The target is a bacterial methylated-DNA--protein-cysteine methyltransferase.

Target sequence: MDPLAEQLARELSEWFAGARRDFDLPLALRGTPFQRSVWEALRAIPYGAVQSYGELAKSLGKPDAVRAVGAANGRNPVSIVVPCHRVIGANGSLTGYAGGLERKRFLLALEQGQAPEAQGELFG

Starting minibinder sequence: SKYDPVDLAVRAVKILARKIAKIKDKKEALKRLSNLKNLVKVRMNEQKGMKEALKYVDEVEKRIQ

All structures and changes in binding described here are computed predictions, not measurements.

## Variant 1: Arg43Leu

Arg43Leu, in the binder's second helix, ranks better than the starting design. Arginine hydrogen-bonds to the target's Ser79 and Asn76 backbone. Leucine instead nestles against the target's Leu12, Val78 and Ile80, with a backbone-to-backbone hydrogen bond to Ser79. This greasy patch probably suits a hydrophobic side chain better than a charged one. The variant becomes the parent sequence, on which the next mutation is made and judged.

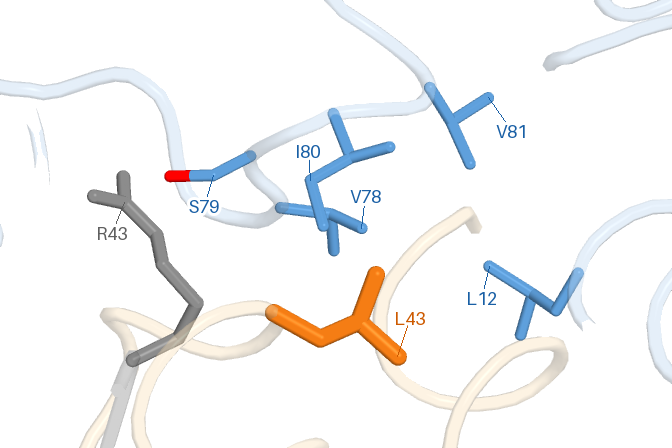
Arg43Leu near target Leu12, Val78, Ser79 and Ile80, with the old side chain in gray (overlaid on the new pose), the new one in orange and target residues in blue. Here and below, any dashes link polar atoms that lie close in one sampled model; the description keeps to bonds found in a majority of the models.

## Variant 2: Leu16Met

Leu16Met, in the first helix, is predicted to be tolerated, with no real gain. Both side chains rest against the target's Ala9, so the more flexible methionine seems to add nothing. The parent sequence keeps leucine.

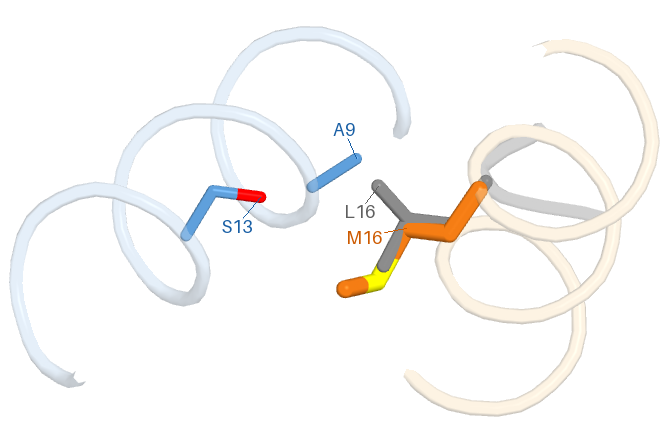
Leu16Met beside target Ala9 and Ser13.

## Variant 3: Val42Met

Val42Met is computed to be favorable. From the second helix, valine touches the target's Ile80, Arg103 and Leu107. Methionine gives up Ile80 but reaches Phe16 and Phe106, and its backbone hydrogen-bonds to the target's Tyr97. The longer side chain likely fills this aromatic-lined space more fully. Met42 joins the parent sequence.

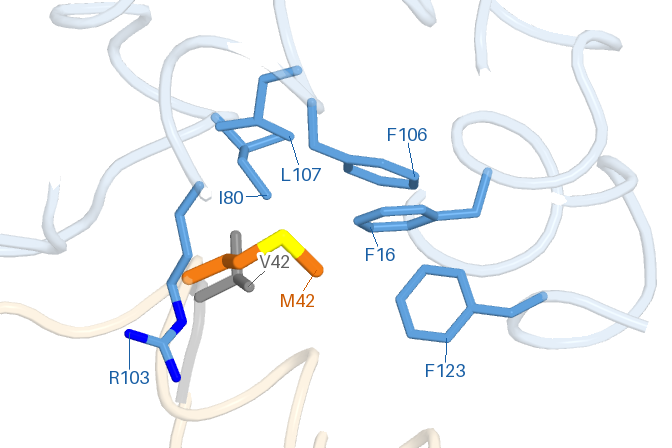
Val42Met among target Phe16, Ile80, Arg103, Phe106 and Leu107.

## Variant 4: Leu39Phe

Leu39Phe, also in the second helix, ranks worse and is dropped. Leucine lies against the target's Phe16, Leu122 and Phe123. The ring trades Leu122 for Leu12, Trp15 and Ile80, but the binder's Met42 loses touch with Phe16. The extra bulk may disturb a neighbor that already fits well.

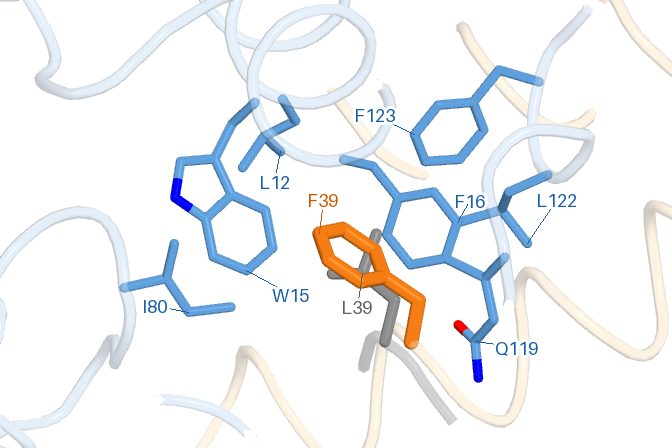
Leu39Phe with target Leu12, Trp15, Phe16, Ile80, Leu122 and Phe123.

## Variant 5: Leu16Met

With Met42 now in place, Leu16Met again ranks level with the parent sequence. This time methionine extends beyond the target's Ala9 to Leu12 and Phe123, yet the added contact brings no predicted benefit. Leu16 stays.

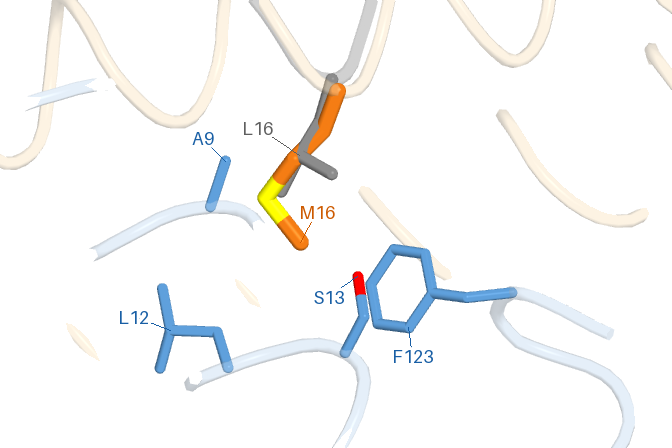
Leu16Met near target Ala9, Leu12 and Phe123.

## Variant 6: Asp4Glu + Arg11Lys

Asp4Glu + Arg11Lys is computed to be unfavorable, and neither mutation is kept. In the binder's opening loop, Asp4 only grazes the target's Ala28 and Arg30, whereas glutamate forms a salt bridge with Arg30. In the first helix, Lys11 preserves arginine's salt bridge to the target's Asp2 and also touches Ala5. However, the binder's Tyr3 loses contact with the target's Pro26 and Ala28, which may outweigh the new charge pair.

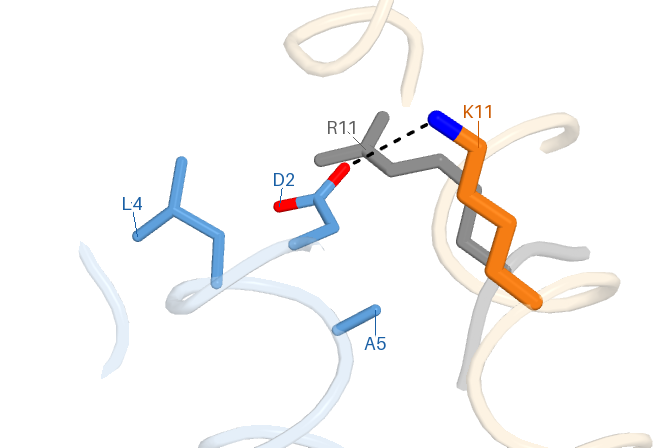
Arg11Lys with target Asp2, Leu4 and Ala5.

## Variant 7: Arg11Lys

On its own, Arg11Lys leaves the ranking essentially unchanged. Lysine again pairs with the target's Asp2 and touches Ala5, so either positive side chain appears to serve. That points to Asp4Glu, alone or in combination, as the cause of the previous decline. The parent sequence retains Arg11.

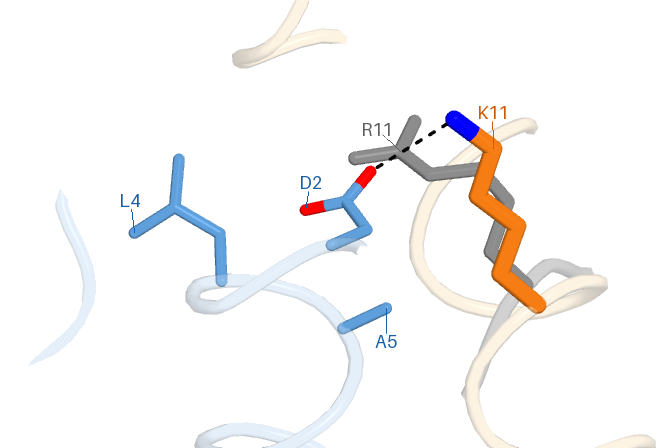
Arg11Lys beside target Asp2, Leu4 and Ala5.

## Variant 8: Pro5Lys

Pro5Lys, at the start of the first helix, is predicted to be damaging. Proline sits against the target's Leu29, Pro77 and Val78. Lysine leaves Pro77 and adds Leu27 and Val82, placing a charged side chain in hydrophobic surroundings. The binder's Tyr3 also loses its contact with the target's Pro26 and its backbone hydrogen bond to Ala28. Rigid proline may help hold that loop in position, and it remains.

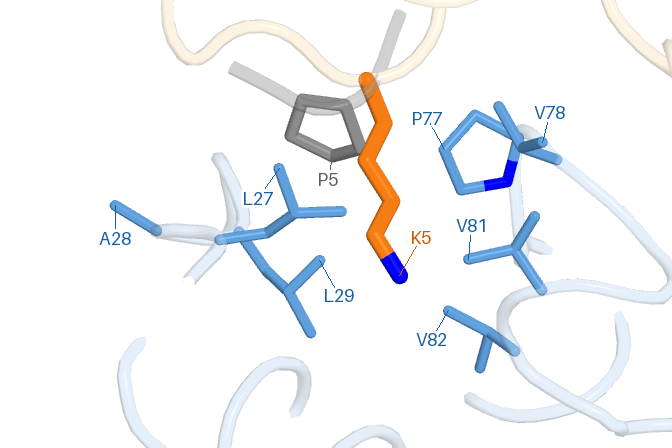
Pro5Lys among target Leu27, Leu29, Pro77, Val78 and Val82.

## Variant 9: Leu8Phe

Leu8Phe ranks lower and is set aside. This first-helix leucine meets the target's Leu4, Ala5 and Leu8, and phenylalanine keeps those while reaching Leu25 and Leu27. Meanwhile the binder's Tyr3 comes away from the target's Pro26 and Ala28, backbone hydrogen bond included. The ring plausibly crowds the target loop that Tyr3 lies along.

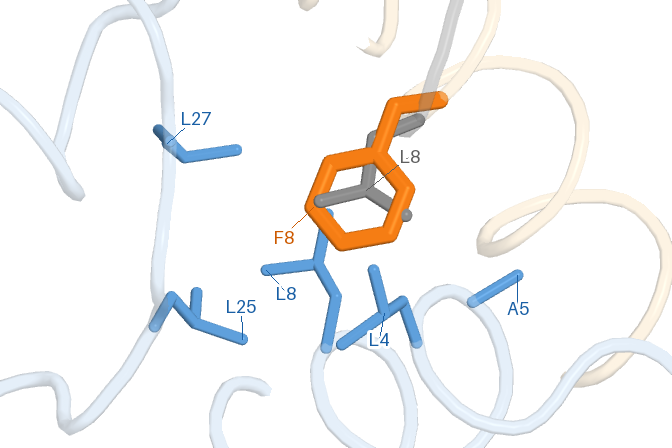
Leu8Phe with target Leu4, Ala5, Leu8, Leu25 and Leu27.

## Variant 10: Ile15His + Leu16Tyr

Together, Ile15His + Leu16Tyr rank worse than the parent sequence, which stays as it is. In the first helix, Ile15 covers the target's Ala5, Glu6 and Ala9, while histidine keeps only Glu6. Tyr16 retains leucine's contact with Ala9, hydrogen-bonds to its backbone and reaches the target's Phe123. The binder also loses the salt bridge from Lys19 to target Glu6 and the hydrogen bond from Met42 to target Tyr97. Poorer coverage of the alanines may matter, but the two mutations' effects cannot be separated.

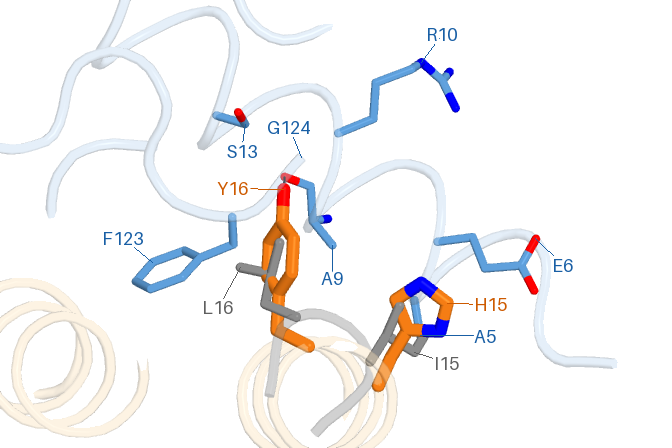
Ile15His + Leu16Tyr near target Ala5, Glu6, Ala9 and Phe123.

## Variant 11: Leu8Ile + Lys41His

Leu8Ile + Lys41His is predicted to be advantageous. Ile8 keeps leucine's contacts with the target's Leu4 and Leu8 but not Ala5. In the second helix, Lys41 puts a positive charge close to the target's Arg103. Histidine, mostly neutral, still lies against that arginine, and the binder's Asn38 gains a hydrogen bond to it. Relief of repulsion is a plausible explanation, though this variant cannot assign credit. Both mutations enter the parent sequence.

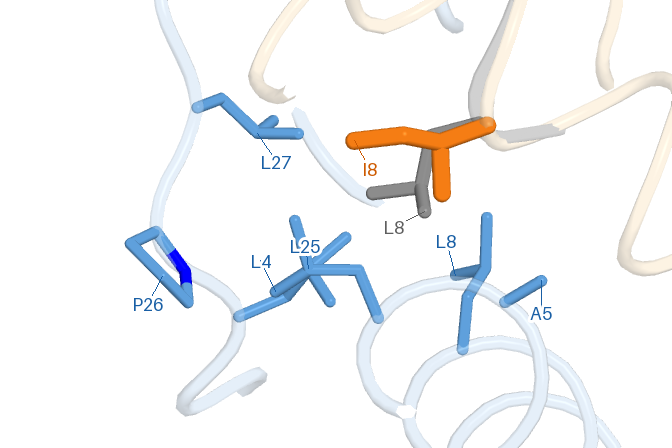
Leu8Ile with target Leu4, Ala5, Leu8 and Leu27.

## Variant 12: Ile8Leu

Reverting with Ile8Leu makes no appreciable difference to the ranking. Leucine regains the target's Ala5 and, like isoleucine, touches its Leu4 and Leu8. Since the two appear interchangeable, Lys41His probably supplied most of the previous gain. The parent sequence keeps Ile8.

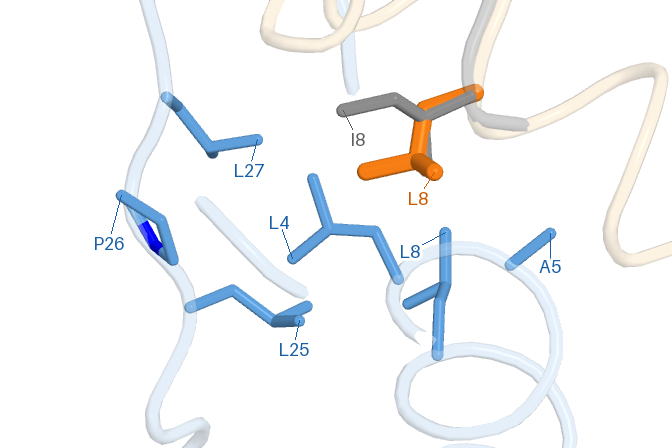
Ile8Leu with target Leu4, Ala5, Leu8 and Leu27.

## Variant 13: Ala12Ile

Ala12Ile, in the first helix, ranks far lower and is discarded. Both residues touch the target's Ala5, Leu8 and Ala9, but with isoleucine the binder's Tyr3, Pro5 and Ile15 lose the target's Ala28, Pro77 and Ala9, respectively. The helices likely sit so close here that a branched side chain wedges them apart.

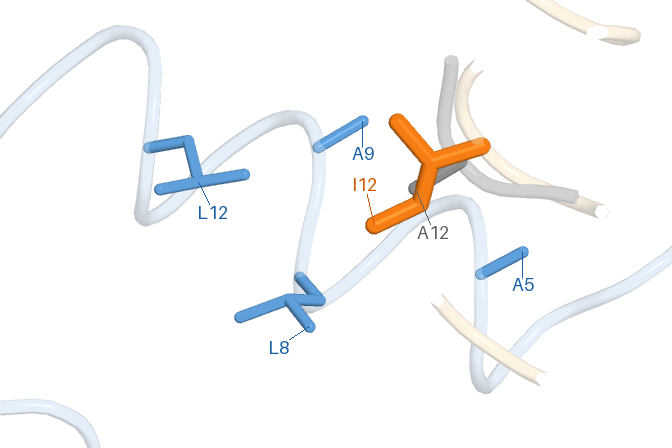
Ala12Ile facing target Ala5, Leu8, Ala9 and Leu12.

## Variant 14: Ser1Lys + Leu39Ile

Ser1Lys + Leu39Ile is predicted to be tolerated but no better, so neither is adopted. At the binder's tip, serine only brushes the target's Ala28, and lysine finds no lasting partner. Ile39 keeps leucine's contacts with the target's Phe16 and Phe123 and adds Leu122. Unlike phenylalanine, an aliphatic side chain of leucine's size seems to fit.

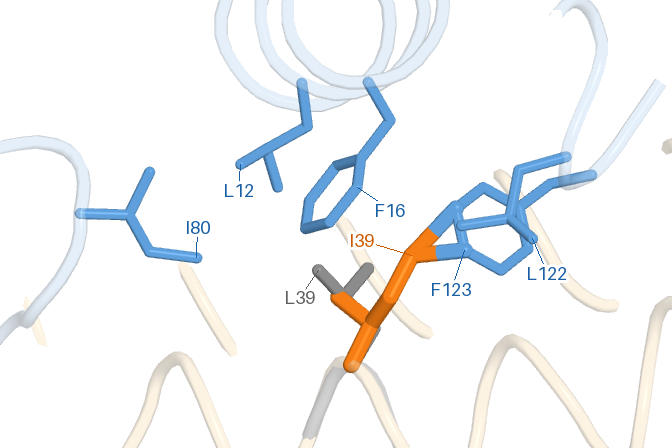
Leu39Ile among target Phe16, Leu122 and Phe123.

## Variant 15: Asn38Asp

Asn38Asp, in the second helix, is computed to be neutral. The hydrogen bond to the target's Arg103 becomes a salt bridge, while the binder's Asn45 loses a hydrogen bond to the target's Gly74 backbone. The cost of stripping water from a charged group may cancel the added attraction. Asn38 stays.

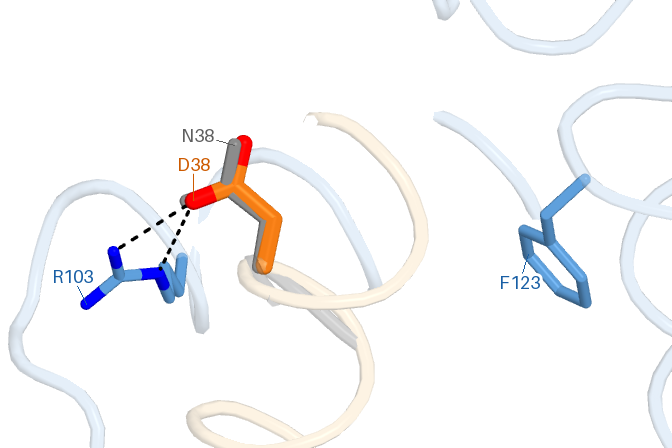
Asn38Asp beside target Arg103 and Phe123.

## Variant 16: Lys19Arg

Lys19Arg ranks on a par with the parent sequence and is not carried forward. Either side chain forms a salt bridge from the first helix to the target's Glu6, suggesting that charge matters more than shape here.

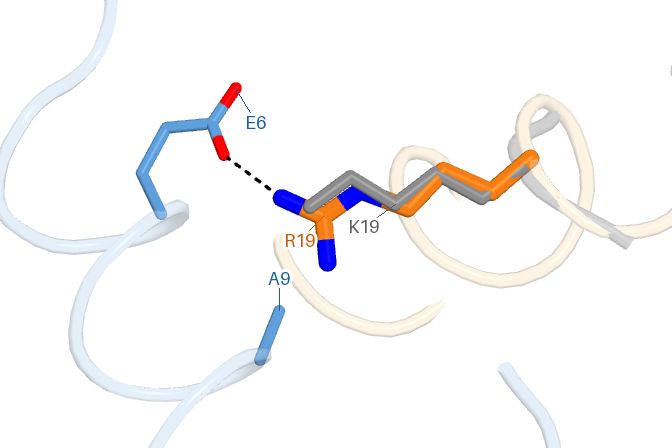
Lys19Arg near target Glu6 and Ala9.

## What the predictions favor

The best design is variant 11, carrying Leu8Ile + Lys41His + Val42Met + Arg43Leu. It ranks far better than the starting design, and its interface is predicted with confidence.

Final sequence: SKYDPVDIAVRAVKILARKIAKIKDKKEALKRLSNLKNLVHMLMNEQKGMKEALKYVDEVEKRIQ

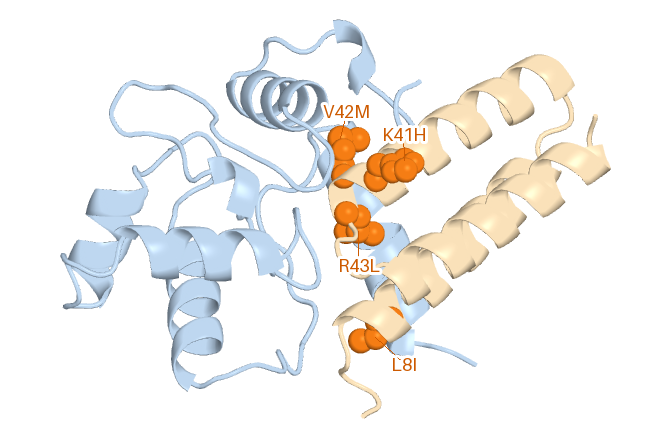
The final complex, with the target in pale blue, the binder in pale orange and side chains that differ from the start as orange spheres.

On the binder's second helix, the predictions favor hydrophobic side chains matched to the available space: leucine at 43 against the target's Leu12 and Val78, methionine at 42 reaching Phe16 and Phe106, and leucine or isoleucine at 39. Near the target's Arg103, histidine appears preferable to lysine at binder position 41, and either asparagine or aspartate serves at 38.

On the first helix, they favor a close fit: proline at 5, leucine or isoleucine at 8, a small alanine at 12, and aliphatic residues at 15 and 16, with methionine also accepted at 16. Lysine or arginine at 11 and 19 complements the target's Asp2 and Glu6.

The changes to avoid are aromatic rings at binder positions 8 and 39, bulk at 12, a positive charge at 5 or 43, and probably glutamate at 4. Several lower-ranking variants loosen the binder's Tyr3 from the target's Pro26 to Ala28 loop, so a new contact seems a poor trade if it disturbs that one.